# A minibinder against a Serratia adhesin regulatory protein

A leucine projects from a helix of the target, an adhesin biosynthesis transcription regulatory family protein from Serratia. A glycine and a tyrosine lie about a turn before it, and an alanine and an arginine about a turn after. A 94-residue minibinder lays its β-sheet across this surface.

Target sequence: MPYQLRNAKLKPGKLTEEHFWLLIEISSMHSEKVILALKDYLVFGFTRKHVVERYGVNNGYFSLSLARLANVNKVVLKLIPYYQESHNKNQGGLTVSKN

Starting binder sequence: DNATLYTFEDEEGNMVYALVKDGNLIIVYITKDKDVELMFGPEDSGGEKLKTPEEYFKDDPEKLKAYEEFVEKIKNASKEEYKKLFLDFVKKIQ

Computed backbone of the complex, before any changes:
């Protein structure tokens, strides 16, 4: 089934912690305050107002950081077909495994 | 040149415009009530070294005036005009 690339926006409280940390790793984001604010927002579903105030992060900068993670997620979604084995059998393509 | 512009709207209708060039960030947050929060600083500080226009332009009255004019223009503009007004402002202060 082809994966839909239409909407890669990240919604509050919808990420697992594992998914969040993978996106952070790819993003090369390193600010602890921003990362914790994003985690509380994306994994635990706290409001924007709460996380911005709790960690002292600028509103615009939080939005920029969120947009950057959303873009990373969007690019990851676009990469999925290149790792699926179903149409690269004779080339030894990459296989994504989950446990 | 090597400038990257980020443009997006949050779920409440607030707009964000962020320009990154040579490791420097100019970012504006415009609420649906047209309140303007403009900040300047190094991109790689995680937002911790961002300064207000009053701090950043304290020794530059012409650029502070340009900021004040930008804020006034936002008050009188539609949302569709914000991007152009922001970029015009950035041009004035470079």
């Amino acid at each position: 089934m082809p994966y839909q690339l239409r909407n890669a926006k990240l919604k509050p409280g919808k990420l697992t912690e594992e998914h969040f940390w993978l996106l952070i790793e790819i993003s090369s984001m390193h600010s602890e305050k921003v990362i914790l604010a994003l985690k509380d927002y994306l994994v635990f579903g706290f409001t924007r107002k709460h996380v911005v105030e709790r960690y002292g992060v600028n509103n615009g900068y939080f939005s920029l950081s969120l947009a950057r993670l959303a873009n990373v997620n969007k690019v990851v979604l676009k990469l999925i077909p290149y790792y699926q084995e179903s149409h690269n059998k004779n080339q030894g393509g990459l296989t994504v495994s989950k446990n | 040149d090597n400038a990257t512009l980020y443009t997006f709207e949050d779920e409440e209708g607030n707009m964000v415009y962020a320009l990154v060039k040579d490791g420097n960030l100019i970012i504006v947050y415009i609420t649906k009530d047209k309140d303007v929060e403009l900040m300047f600083g190094p991109e790689d500080s995680g937002g911790e070294k961002l300064k207000t226009p009053e701090e950043y332009f304290k020794d530059d009255p012409e650029k502070l005036k340009a900021y004040e004019e930008f804020v006034e223009k936002i008050k009188n503009a539609s949302k569709e005009e914000y991007k152009k007004l922001f970029l015009d402002f950035v041009k004035k202060i470079q």

All complexes described here are computed models, and every binding outcome is a prediction drawn from them, not a measurement.

Initially, the binder's Tyr6, Ala18, Leu25 and Ile27 surround the target's Leu64, while binder Phe8 covers target Ser63 and Ala67. At the margins, binder Glu43 and Glu48 pair with target Arg68 and Lys33, respectively. Each mutant is made from and compared with the template, meaning the best design so far. Substitutions always refer to the binder.

## E37S and E48W

Together, the E37S and E48W substitutions reduce predicted affinity for the target. On the fourth strand, serine preserves the glutamate's hydrogen bond to target Asn58. In the loop, tryptophan gives up the salt bridge to target Lys33 and hardly reaches that residue. The lost charge pair is a plausible cause, although the two substitutions cannot be separated. Both are discarded.

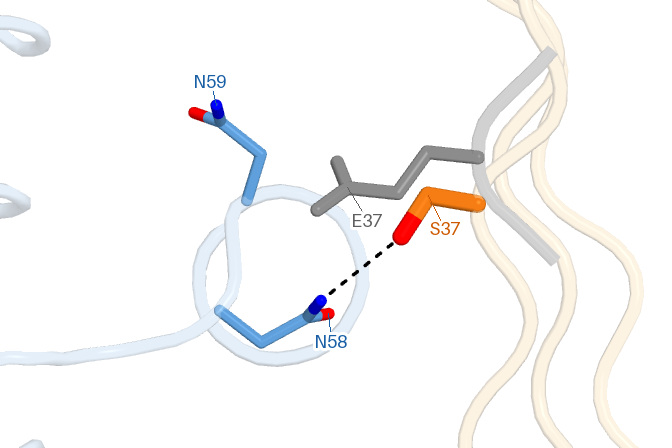
E37S beside target Asn58 and Asn59, with the old side chain gray, the new one orange and target residues blue. These views use one predicted model apiece and draw its polar contacts as dashes; the text counts only contacts that most of the models share.

## T7I and F8V

The predicted outcome for T7I with F8V, relative to the template, is a gain. Both lie on the first strand. Thr7 has no persistent target contact, whereas Ile7 rests against target Gln4 and forms a backbone-to-backbone hydrogen bond with target Leu5. Val8 meets target Ser63 and Ala67, as phenylalanine does, but with less bulk. Either substitution could contribute, and both enter the template.

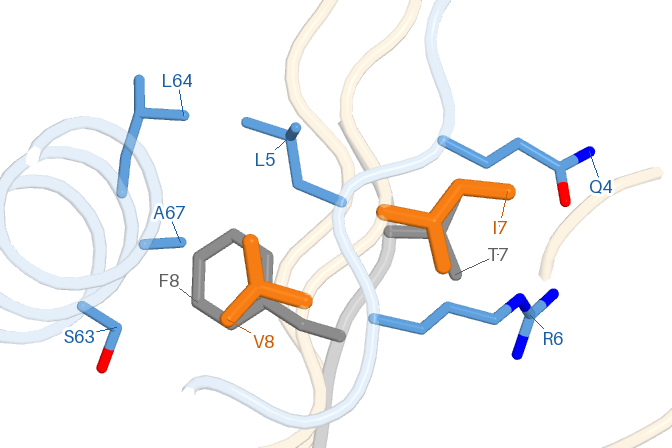
T7I and F8V with target Gln4, Leu5, Ser63, Leu64 and Ala67.

## Y29Q and G47P

Carrying Y29Q and G47P, the binder is predicted to hold the target about as well as the template does. Gln29, on the third strand, keeps the tyrosine's contacts with target Asn59 and Gly60 and adds a hydrogen bond to Asn59. In the loop, Gly47 only grazes target Tyr61, while proline lies against Val34, Val57 and Tyr61. Losses elsewhere, including binder Val8's contact with target Ala67, may offset these additions. Neither substitution is kept.

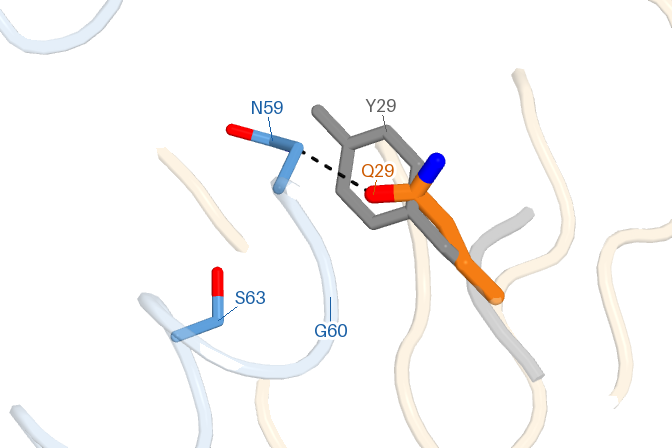
Y29Q with target Asn59, Gly60 and Ser63.

## A3L and E11Q

The A3L/E11Q mutant underperforms the template in the prediction. Both positions are in loops. Ala3 brushes the target's Met1 and Pro2, but leucine finds no lasting partner. Glu11 lies loosely near target Tyr41 and Arg48, and glutamine makes a hydrogen bond to Tyr41. Removing a negative charge near an arginine may cost more than that bond returns, though A3L could also be responsible. The template stands.

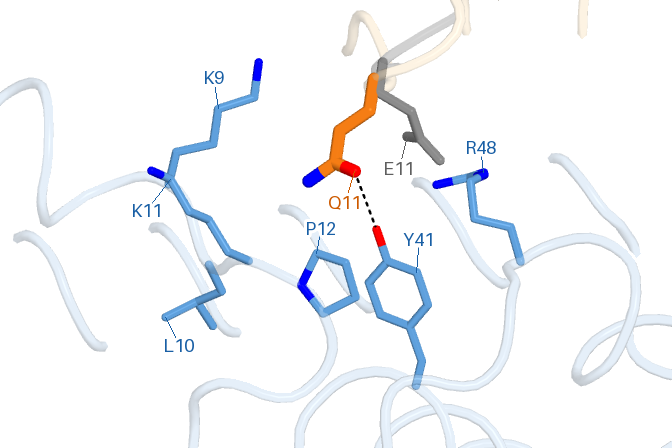
E11Q with nearby target residues, including Tyr41 and Arg48.

## Y6E

Y6E is predicted to improve binding. The first-strand tyrosine lies against target Leu5 and Leu64. Glutamate retains the Leu64 contact and forms a salt bridge with target Arg68, which suggests that its methylene groups cover the leucine while its carboxylate meets the charge. Binder Val8 also gains contact with Leu64, and binder Ile27 with target Tyr61, although binder Glu43 loses its backbone hydrogen bond to Tyr61. Y6E joins T7I and F8V in the template.

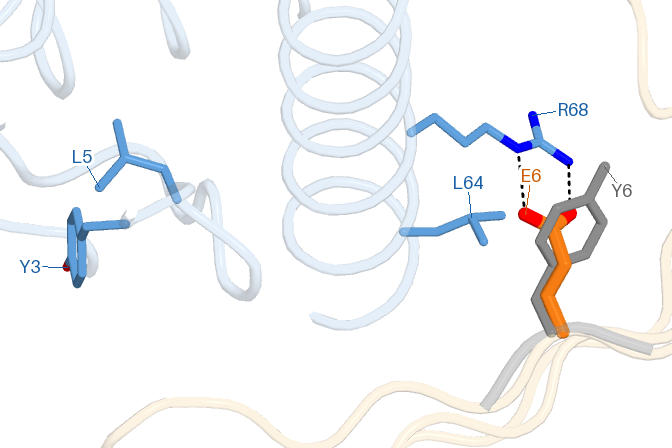
Y6E with target Tyr3, Leu5, Leu64 and Arg68.

## V8A

For V8A, the model indicates a regression from the template. Valine contacts target Leu64 and Ala67, whereas alanine only skims Ala67. Binder Ile27 also loses target Tyr61. A lone methyl group appears too small to fill this nonpolar space on the helix, and valine is retained.

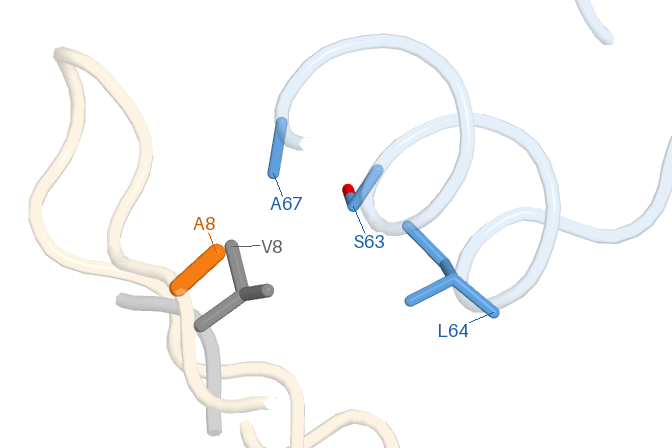
V8A with target Ser63, Leu64 and Ala67.

## V8F and V16I

The V8F and V16I substitutions together sharply reduce predicted affinity. Phenylalanine reaches target Leu64 and Ala67, just as valine does. On the second strand, isoleucine trades valine's contact with target Gly60 for one with Ser63. Meanwhile, binder Glu6 loses Leu64 and binder Ile27 loses target Tyr61. The added bulk may prevent the sheet from seating closely, but this mutant alone cannot show which residue is responsible. Both are set aside.

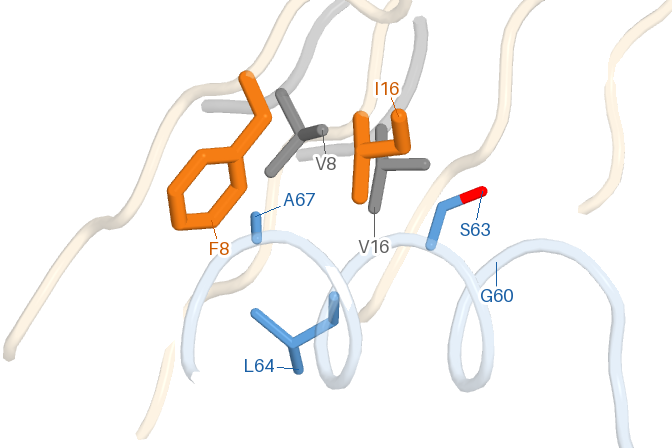
V8F and V16I with target Gly60, Ser63, Leu64 and Ala67.

## I27Y

Against the template, the predicted outcome for I27Y is a wash. This third-strand isoleucine touches target Gly60, Tyr61 and Leu64. Tyrosine keeps Gly60 and Tyr61 and hydrogen-bonds to the Tyr61 backbone, but relinquishes Leu64. Binder Leu25 picks up Leu64 as binder Val8 loses it, so the packing seems to be redistributed without net benefit. Ile27 stays.

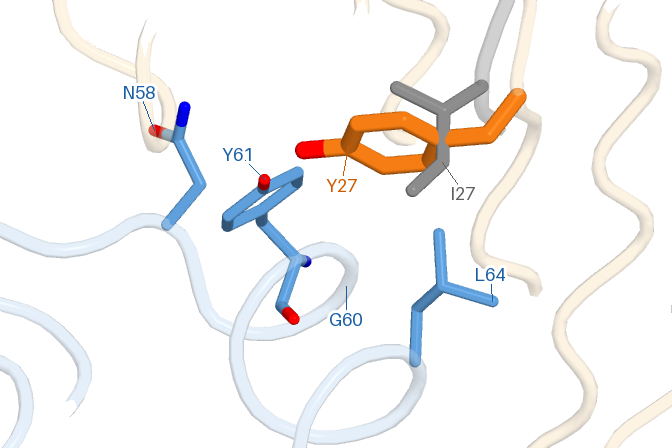
I27Y with target Asn58, Gly60, Tyr61 and Leu64.

## E6M

Carrying E6M, the design is expected to be a much weaker binder than the template. Methionine lies against target Leu5 and Leu64, as the original tyrosine does, and cannot form the salt bridge to target Arg68. Binder Ile27 also loses target Tyr61. Since both uncharged residues fare worse than glutamate, the charge pair appears to matter more here than additional nonpolar contact. Glu6 is retained.

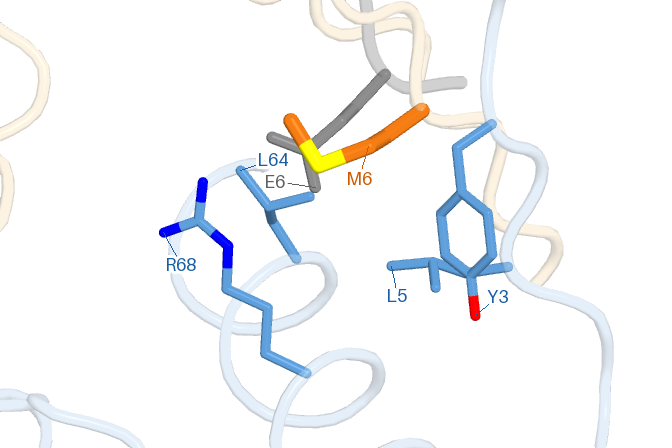
E6M with target Tyr3, Leu5, Leu64 and Arg68.

## V8F

Modelled alone, V8F underperforms the template by a wide margin. The ring touches target Ser63 as well as Leu64 and Ala67, but other binder residues lose their partners: Glu6 parts from Leu64, Val16 from Gly60 and Ile27 from Tyr61. Phenylalanine probably props the sheet away from the helix. It is sufficient for a large loss without V16I, and the result suggests that F8V contributes to the earlier gain with T7I. Valine stays.

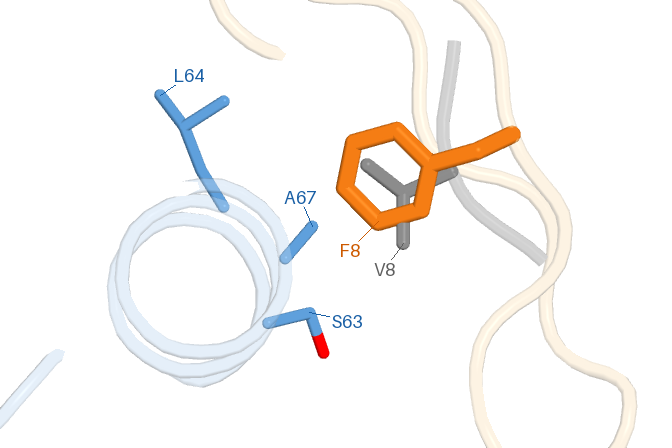
V8F with target Ser63, Leu64 and Ala67.

## I27G

I27G is predicted to make little difference to binding. Glycine gives up the isoleucine's contacts with target Gly60, Tyr61 and Leu64, and the binder shifts on the target. New hydrogen bonds link binder Asp10 to target Ser63, binder Glu37 to target Asn59, and binder Leu38, through the backbone, to target Asn58. These may compensate, so the tolerance could depend on the altered pose. The substitution is not adopted.

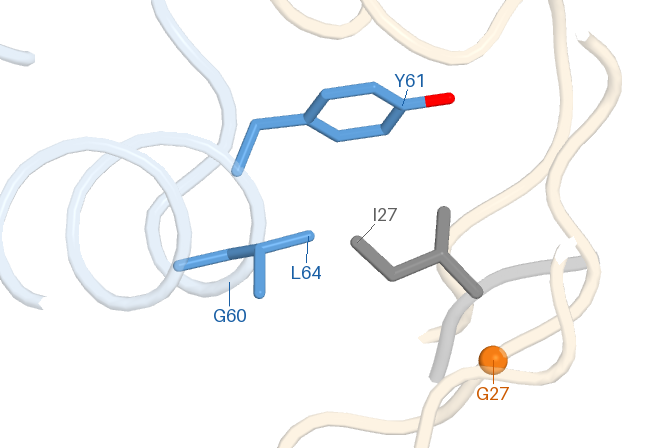
I27G with target Gly60, Tyr61 and Leu64.

## L25I and Y29N

For L25I with Y29N, the model indicates essentially no change from the template. Both are on the third strand. Isoleucine preserves the leucine's contact with target Tyr61, as befits a similar aliphatic side chain. The short asparagine keeps target Gly60 but no longer reaches Asn59. An aromatic ring thus seems dispensable at position 29, at least in this pairing. The template is unchanged.

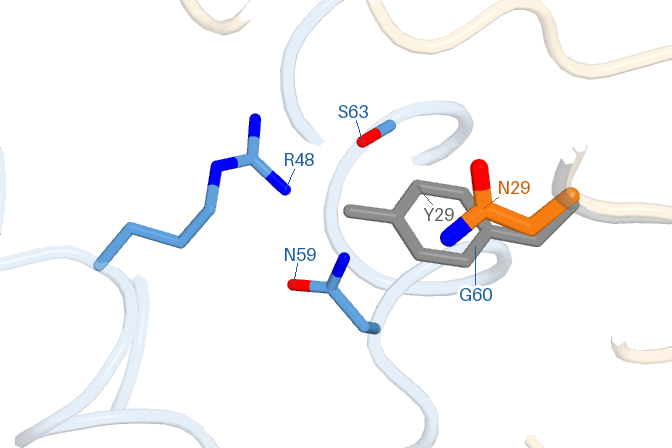
Y29N with target Arg48, Asn59, Gly60 and Ser63.

## V16N

The V16N substitution lowers predicted affinity for the target. Valine rests on target Gly60. Asparagine keeps that contact, hydrogen-bonds to the glycine's backbone and reaches target Ser63, while binder Val8 loses target Leu64. A helical glycine leaves a shallow surface open to close packing, and burying an amide there may cost more in lost hydration than the new bond repays. Val16 is retained.

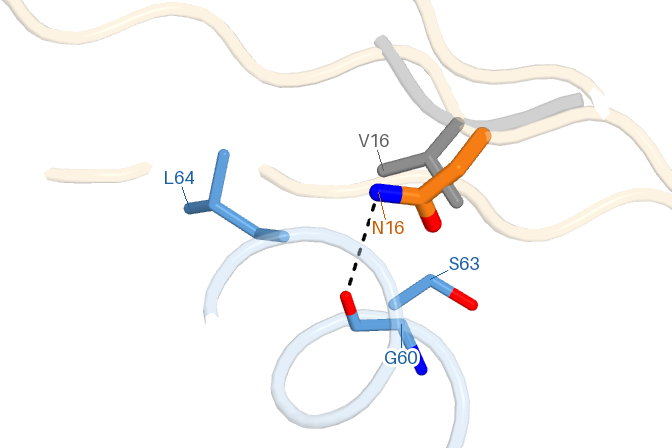
V16N with target Gly60, Ser63 and Leu64.

## D10E and Y29F

The predicted outcome for D10E with Y29F is a draw with the template. On the first strand, glutamate maintains the aspartate's salt bridge to target Arg48 and adds a hydrogen bond to target Ser63. Phenylalanine keeps the tyrosine's contacts with target Asn59 and Gly60 and also touches Arg48. Both substitutions largely conserve the existing chemistry, which may explain their neutrality. Neither is carried forward.

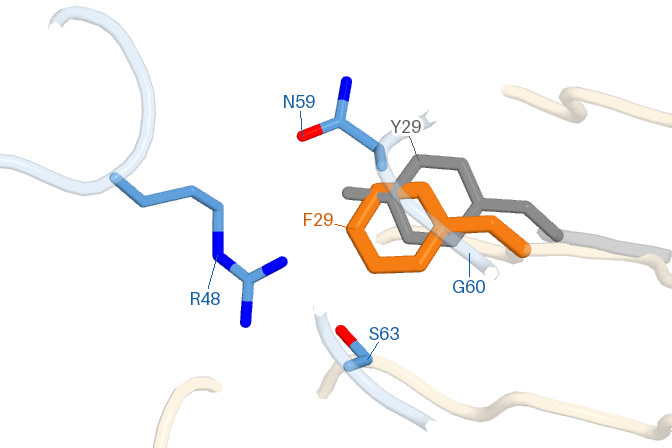
Y29F with target Arg48, Asn59, Gly60 and Ser63.

## E43S

Carrying E43S, the binder is predicted to be far weaker than the template. This loop glutamate makes only slight contact with target Tyr61 and Arg68 in the template, and serine makes no lasting contact at all. Those direct contacts do not explain so large a loss. Binder Val8 and Ile27 both part from target Leu64, so the charge may help position the binder through longer-range attraction to Arg68. Glu43 stays.

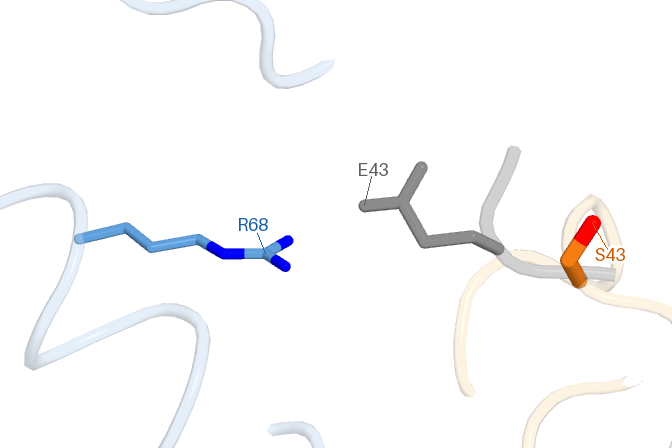
E43S with target Arg68.

## E6I and E43Q

The E6I/E43Q mutant falls far short of the template in the prediction. Isoleucine contacts target Leu5 and Leu64 but cannot pair with Arg68. Glutamine still grazes target Tyr61 but no longer approaches Arg68. The pose shifts, with binder Val8 losing Leu64 and binder Val16 losing target Gly60. Removing both acids near the arginine is the likely cause, in keeping with E6M and E43S, although their shares are unresolved. Neither substitution is kept.

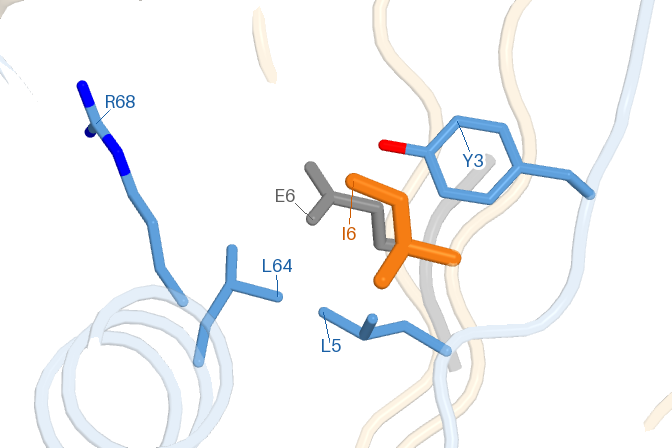
E6I with target Tyr3, Leu5, Leu64 and Arg68.

## The resulting design

The best design overall carries Y6E, T7I and F8V. Its predicted binding is far better than that of the starting binder, and its interface is modelled with confidence.

Final binder sequence: DNATLEIVEDEEGNMVYALVKDGNLIIVYITKDKDVELMFGPEDSGGEKLKTPEEYFKDDPEKLKAYEEFVEKIKNASKEEYKKLFLDFVKKIQ

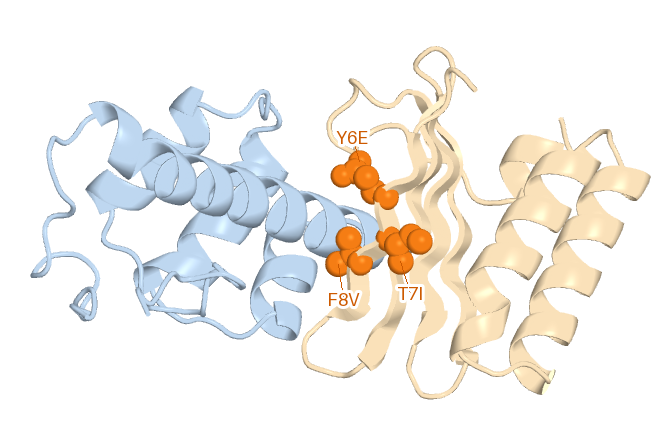
The whole final complex, with the target pale blue, the binder pale orange and side chains that differ from the start as orange spheres.

## What the target asks of a binder

The predictions favor compact nonpolar side chains against the target helix, bordered by acids. Binder position 6 is best served by glutamate, which touches target Leu64 and pairs with Arg68. Position 8 calls for an intermediate size over Leu64 and Ala67, with valine preferred to both alanine and phenylalanine. Valine also suits position 16, over target Gly60, and Glu43 is worth keeping despite its faint contacts. Ile7 accompanies a gain but is never tested alone.

Binder Ala18 adds cover for Leu64, and Leu25 for target Tyr61. Positions 27 and 29 touch the helix yet tolerate varied side chains, the latter tested only in paired substitutions. At the rim, either acid at position 10 pairs with target Arg48, and the binder loop at Asp44 and Gly46 makes backbone hydrogen bonds to target His30 and Ser31.

The models argue against removing negative charge near Arg68, overfilling or hollowing out position 8, and placing an amide at position 16. They also discourage judging a substitution by its own new contacts, since a side chain that touches more of the target can still unsettle its neighbors.